Varying a minibinder against a response regulator receiver domain

The target is a response regulator receiver domain-containing protein from Bacteroidota.

Target sequence: MKNLKMILIEDDSKKIDDIRIYVTTKLKFPDFTVKESYQSGVKEILTNDYDLLLLDMSIPTFDKTPFESGGHYEKFGGYKVLKEIVRKKRPIKTILITMFDDFGESDISITLSQIDQSLAEQFAGLYLGSVFYNARENKWQEDLKRIIEEV

Starting minibinder sequence: MTEEERALAERVRQLFARFMELAVLYEIYAQKYAAAGGRDPELARDLPRVRREMQRTADEAERVIDRLEAAGGAPEMLAAMRRRLASFYAYLQ

The two are predicted to dock like this:
Amino acid sequence: MKNLKMILIEDDSKKIDDIRIYVTTKLKFPDFTVKESYQSGVKEILTNDYDLLLLDMSIPTFDKTPFESGGHYEKFGGYKVLKEIVRKKRPIKTILITMFDDFGESDISITLSQIDQSLAEQFAGLYLGSVFYNARENKWQEDLKRIIEEV
Amino acid sequence: MTEEERALAERVRQLFARFMELAVLYEIYAQKYAAAGGRDPELARDLPRVRREMQRTADEAERVIDRLEAAGGAPEMLAAMRRRLASFYAYLQ
């Protein structure tokens, strides 16, 4: 299996741990970096090469410290990461890992596939798709593995 | 923290994530609508629908935060959740 250098941009500790353990120990991709904010994630991507970006849309502006909360959540945080790496000519294949699931509503059915369609159109050639993460289930692992195998 | 508290807190996190992703969809649609010179009937129809879904998501999060408070949720956690909810309502203005 091809070795992939991966970066995850995510600030939720449990989600980070679940993804890191699965990717490094089960999928055997030991080259795995985590950044927990927009600023640190973009800085890392601009200064180092990566094969795959795993990305949450909901991330804070800066890393949290014992003395700081990390600032406000970056409006459109993960989306801005995608726009910035394209603008800076650092395209990286990207998988969105999200807690957003499909909903059926009377006026509009807003689904993960609608977001996937929109991102795939805007970021053609980079955006590989999305994975619904649920801490109580392991289906996201199968879905993530399937997308990674197509890289 | 009780099982009920943990489940309600996780539901708040899910609703917050949903709001943020809907906000991204709204931004993408708004950019496309502006690029079409405000003359795309499907986007003119769909933009208010996405915004209504954002409103519904924020309202549900508020209800779940209230239930979490009633179940004994920690005051610092509730305050942080309510600050973030307030930013969602401000975005919807």

All structures and binding outcomes here are computed predictions, not laboratory measurements.

The binder's R13, on helix 1, forms a salt bridge with target D12. Which is predicted to bind more tightly, the R13->K mutant or the starting design? The mutant, which becomes the working design. Lysine keeps the salt bridge and also rests against target M99, so its slimmer tip may fit better while supplying the same charge.

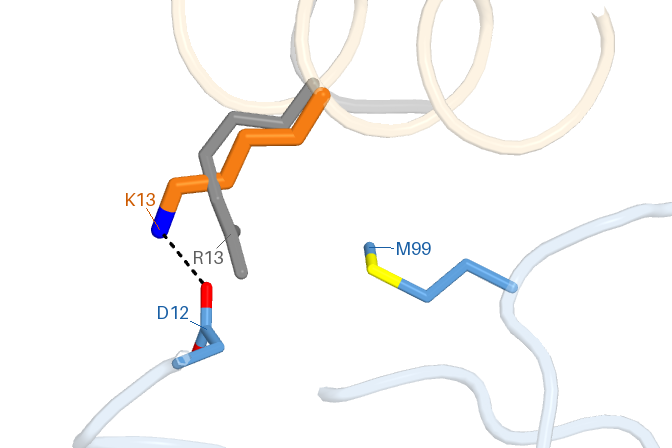
R13->K beside target D12 and M99, with the old side chain gray, the new one orange and target residues blue. Only one of the repeated predictions is pictured each time, with dashes for its possible hydrogen bonds; some don't hold up in repeat predictions, and the text doesn't count them.

The binder's V24, on helix 1, lies against target F76 and Y79, and its E53, on helix 2, against target I110. Are V24->I and E53->L together likely to hurt the interaction? Yes, they are predicted to hurt it, and neither is kept. Isoleucine adds target M57 and leucine adds target I108. These extra hydrophobic contacts do not explain the loss, and the pair leaves open which mutation is responsible.

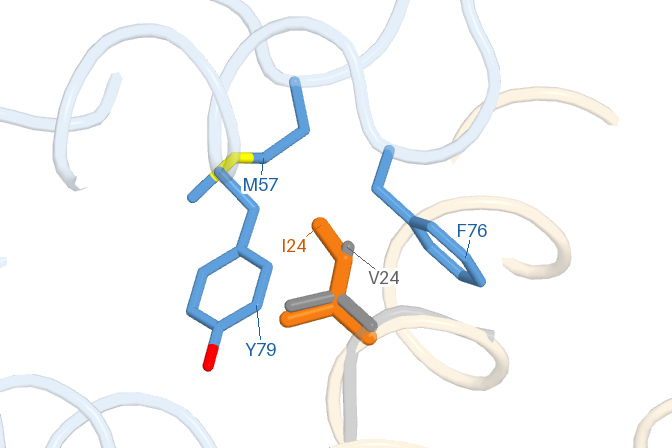
V24->I with target M57, F76 and Y79.

Is there any binding penalty from M20->V, at a helix 1 position that touches target S58? None; the prediction is a bonus, and V20 joins the working design. Valine contacts both M57 and S58 of the target. Elsewhere, binder L22, V50 and E53 gain target F100, I110 and S106 respectively, while binder R18 leaves target F103. A compact side chain may settle against this loop more readily than flexible methionine.

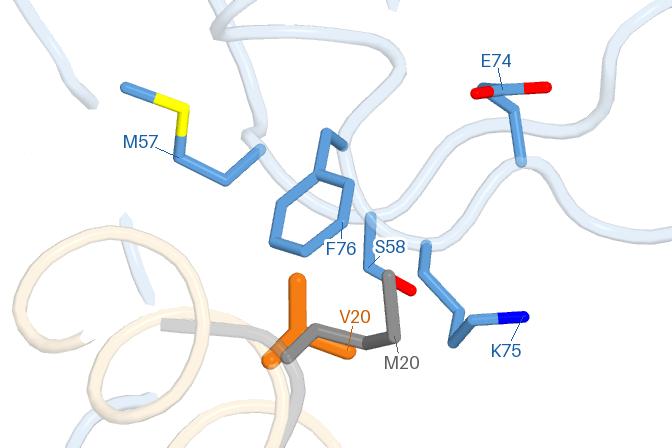
M20->V with target M57, S58, E74, K75 and F76.

Binder A17, on helix 1, sits against target M99, while binder D46, on helix 2, has no lasting partner on the target. Would A17->S with D46->E give a better binder? No, a worse one is predicted, so both are set aside. Serine adds a hydrogen bond to the backbone of target M99, glutamate only grazes target I110 and Q114, and binder R49 and E53 shift toward target S109. Burying a hydroxyl may be costly, or the shift may be unfavorable; the pair cannot tell these apart.

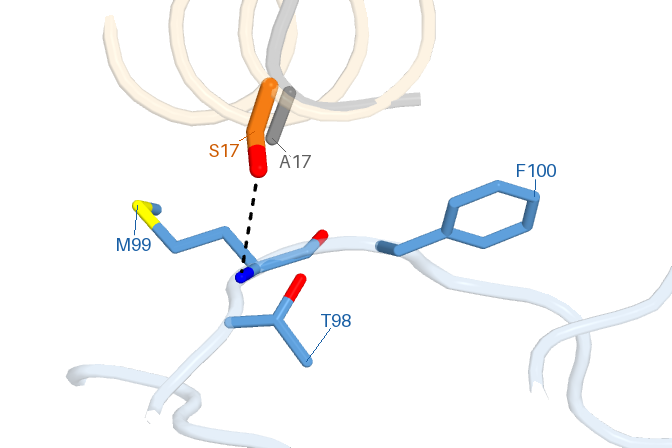
A17->S with target T98, M99 and F100.

Binder E53 now hydrogen-bonds to target S106 and leans on target I110. Compare E53->L alone with the working design: which binds more tightly? The working design does, by prediction. Leucine meets target F103, I108 and I110 but cannot make the hydrogen bond. Although binder R18 and R56 gain salt bridges, helix 1 gives up contacts with target M99 and F100, and the losses may outweigh the gains.

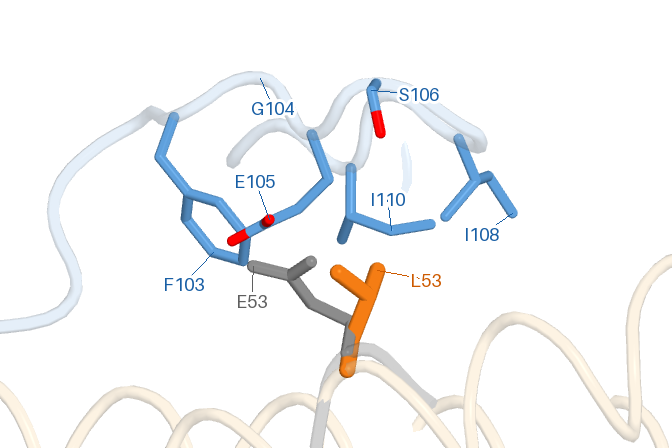
E53->L with target F103, S106, I108 and I110.

Binder I28, on helix 1, nestles against target Y79 and S118. Is I28->A likely to hurt the interaction? Yes, modelled binding weakens, and I28 stays. Alanine only brushes target S118 and Q122, and helix 2 loses contacts with target S106 and I108. The position probably needs a larger hydrophobic side chain to reach the target's helices.

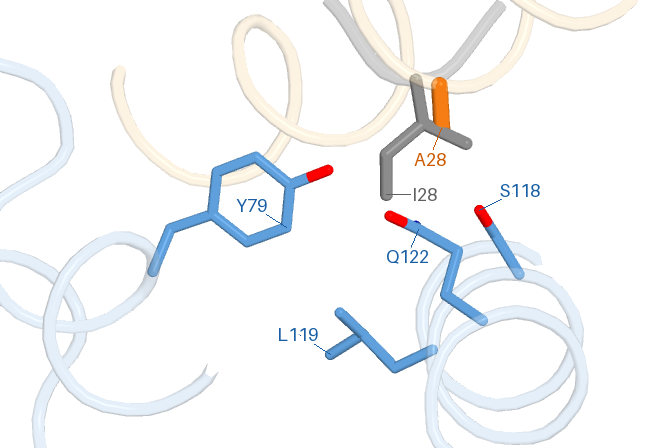
I28->A with target Y79, S118, L119 and Q122.

Binder A34, further along helix 1, makes no consistent contact with the target. Any binding penalty from A34->R? Yes, a penalty is predicted, and alanine is retained. Arginine finds no partner either, while binder E21 stops packing against target T98. The contacts offer no clear cause.

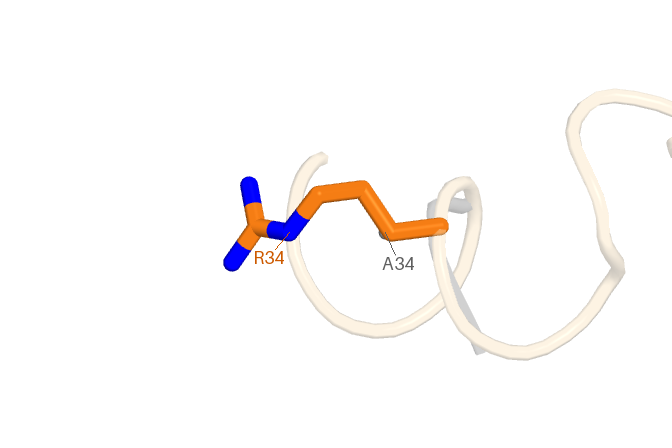
A34->R, with no target residue near enough to be drawn.

Binder R11, on helix 1, only skims target D101. Would ordering R11->Q give a better binder? No, it is expected to be worse, so R11 remains. Glutamine makes no stable contact, and binder L22 and V50 part from target F100 and I110. The positive charge may be useful near this acidic target loop even without a firm salt bridge.

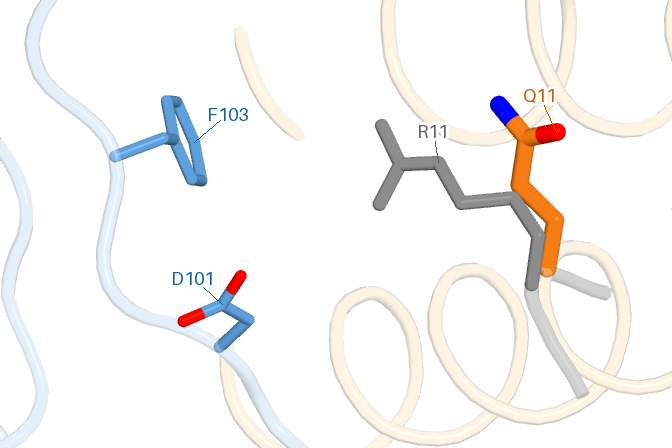
R11->Q with target D101 and F103.

Binder E27, on helix 1, lies against target F76. Which binds more tightly, the E27->N mutant or the working design? The working design, by a wide predicted margin. The mutant cannot be placed reliably on the target, so its contacts are unknown. Shorter, neutral asparagine might lose the reach to the aromatic ring or a helpful negative charge.

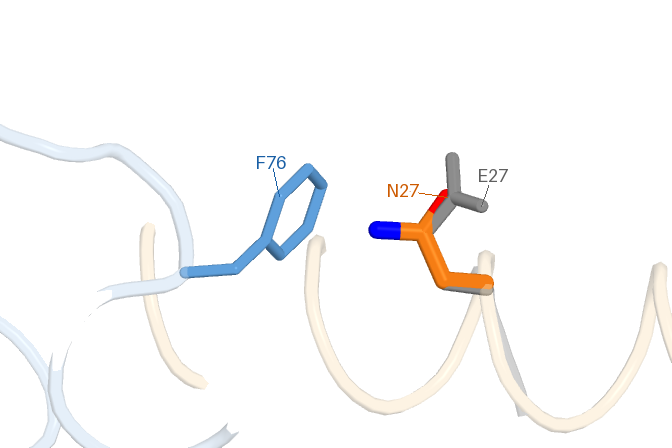
E27->N overlaid on the working design's pose, beside target F76.

Binder E27 still touches target F76, and binder R49, on helix 2, touches target I108. Are E27->F and R49->L likely to hurt the interaction? Yes, predicted binding falls sharply, and both are dropped. Again no trustworthy bound arrangement emerges. Neither mutation can be blamed alone, though both mutants lacking E27 fare badly, which suggests that the glutamate matters.

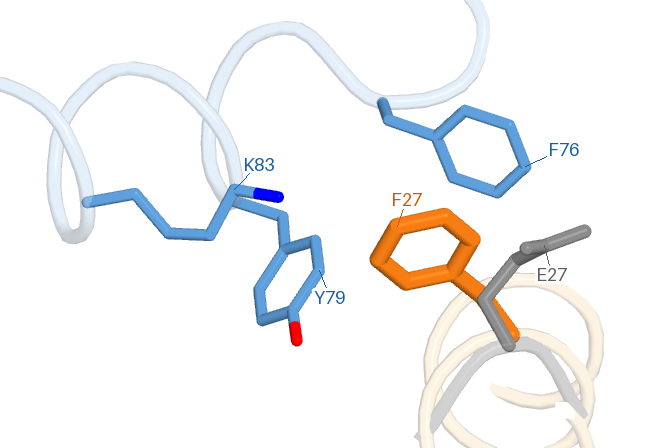
E27->F overlaid on the working design's pose, with target F76, Y79 and K83.

Binder Q14, on helix 1, contacts target M99, and binder E53 contacts target S106 and I110. Any penalty from combining Q14->V with E53->L? Yes, a computed penalty, which leaves the working design unchanged. Valine lies against target F100 and D101 instead, leucine scarcely reaches target D107 and T111, and binder R18 loses its hydrogen bond to the backbone of target D101. Lost hydrogen bonds may contribute, but E53->L is already unfavorable alone, so valine's share is unclear.

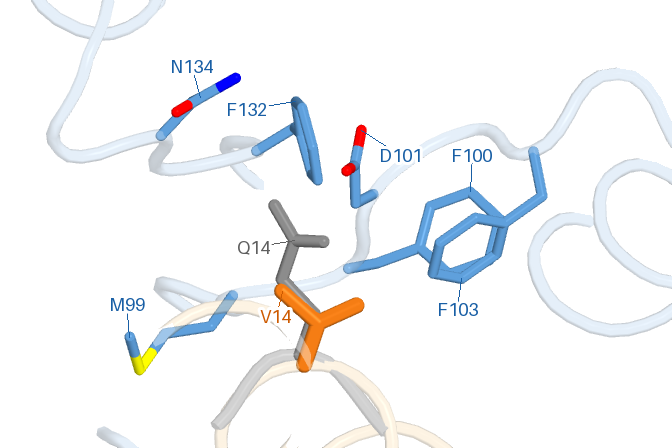
Q14->V with target M99, F100, D101 and F103.

In the working design, binder V24 rests on target Y79. Would V24->L make a better binder? No, a far worse one is predicted, and valine stays. Leucine reaches target M57, F76 and Y79, but binder I28 loses target Y79 and binder L22 loses target F100. The larger side chain may gain its contacts by pushing its neighbors off theirs.

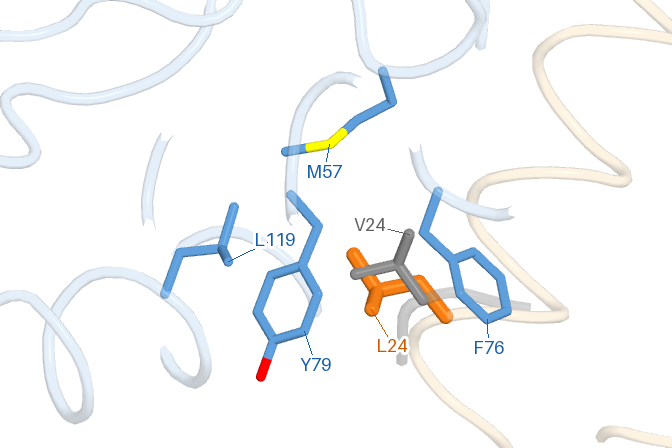
V24->L with target M57, F76, Y79 and L119.

Binder R84, on helix 3, hydrogen-bonds to target S58 and lies along target Y73. Between R84->Q and the working design, which binds more tightly? The prediction favors the working design. Glutamine keeps the tyrosine contact but not the hydrogen bond, probably because it is too short. Binder E3 also loses its salt bridge to target R136, and binder E53 lets go of target S106 and I110.

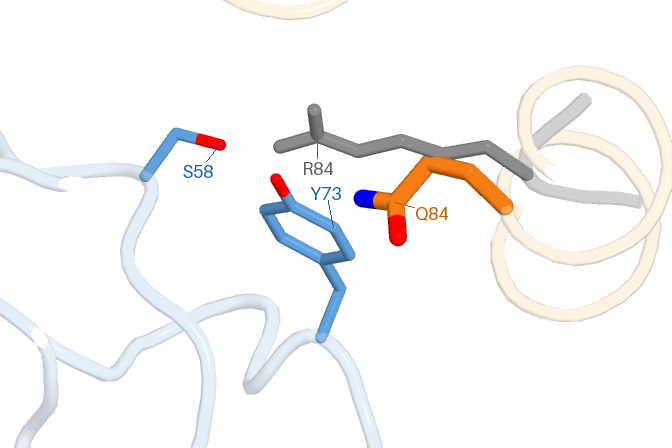
R84->Q with target S58 and Y73.

Binder D46 has no regular target partner, while binder E53 meets target S106 and I110. Is pairing D46->E with E53->L likely to hurt the interaction? No, it is predicted to help, and both enter the working design. E46 hydrogen-bonds to target Q114, and L53 fits against target I108 and T111. Binder R18 gains target I108 and a salt bridge to target E105, although binder E21 and L22 lose some packing. Since E53->L loses alone and D46->E loses alongside A17->S, the benefit seems to depend on the combination. Perhaps the longer glutamate anchors helix 2 where leucine fits well.

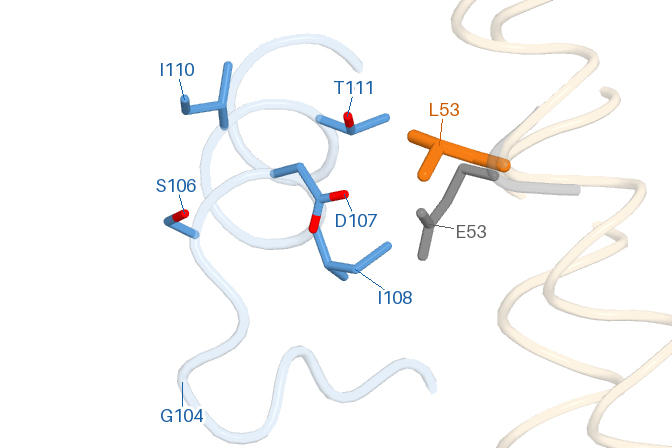
E53->L with target S106, D107, I108, I110 and T111.

Binder V24 now touches target F76 and Y79. Any binding penalty from V24->L in this setting? Yes, a predicted penalty, so it is not adopted. Leucine adds target M57, and binder E27 and Y29 gain polar contacts with target K75 and Q114, but binder Y91 loses target F76. Crowding is again plausible, and would also fit the earlier mutant containing V24->I.

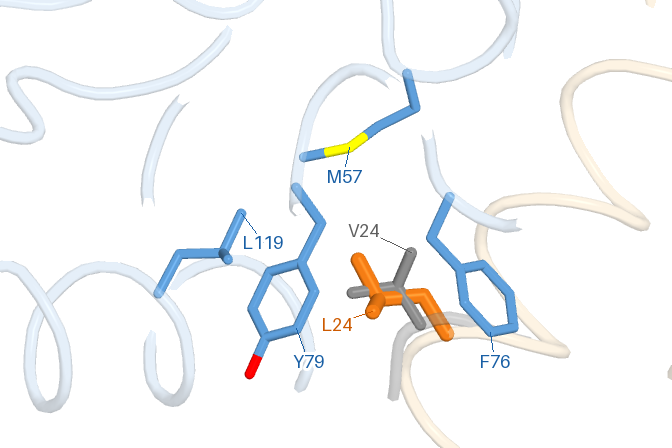
V24->L in the updated working design, with target M57, F76, Y79 and L119.

Binder R18, on helix 1, lies against target F100 and I108, hydrogen-bonds to the backbone of target D101 and forms a salt bridge with target E105. Would R18->I give a better binder? No, a worse one is predicted, and arginine is kept. Isoleucine contacts target F100 and F103 but can make neither polar interaction. This loop, both aromatic and acidic, appears to suit a long side chain with a positive tip.

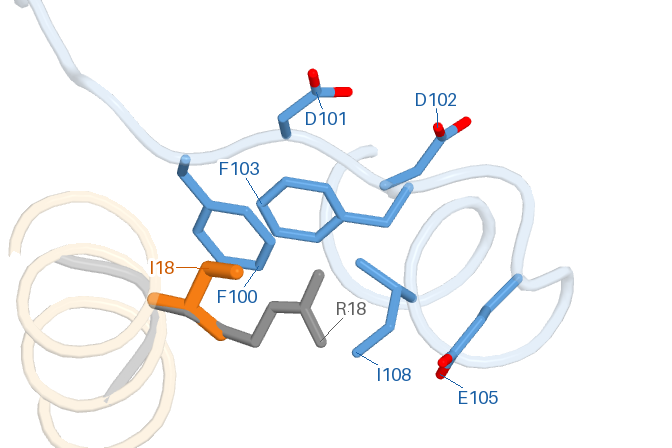
R18->I with target F100, D101, F103, E105 and I108.

The best design overall carries R13->K, M20->V, D46->E and E53->L. It is predicted to bind far better than the start, and its interface is modelled with confidence.

Final sequence: MTEEERALAERVKQLFARFVELAVLYEIYAQKYAAAGGRDPELARELPRVRRLMQRTADEAERVIDRLEAAGGAPEMLAAMRRRLASFYAYLQ

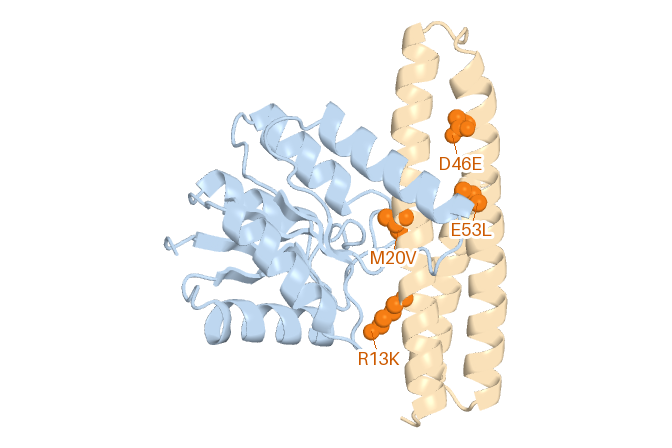
The final complex, with the target pale blue, the binder pale orange and the side chains that differ from the start as orange spheres.

The predictions favor a binder whose helix 1 carries most of the interface, with hydrophobic side chains of the appropriate size. That means valine at 20 against target M57 and S58, valine at 24 against target F76 and Y79, and the larger isoleucine at 28 against target Y79 and S118. Around them, they favor long charged residues that also pack: K13 at target D12 and M99, R18 at target F100, D101 and E105, E27 at target F76 and, from helix 3, R84 at target S58 and Y73. On helix 2, they favor E46 and L53 together, facing target Q114, I108 and T111.

The predictions argue most strongly against replacing binder E27 or putting leucine at 24. They also disfavor shrinking I28, removing the arginine at 11, 18 or 84, adding one at 34, and introducing L53 without E46. Extra hydrophobic contact alone is a poor guide on this target, since it can come at the expense of a hydrogen bond or a neighbor's fit.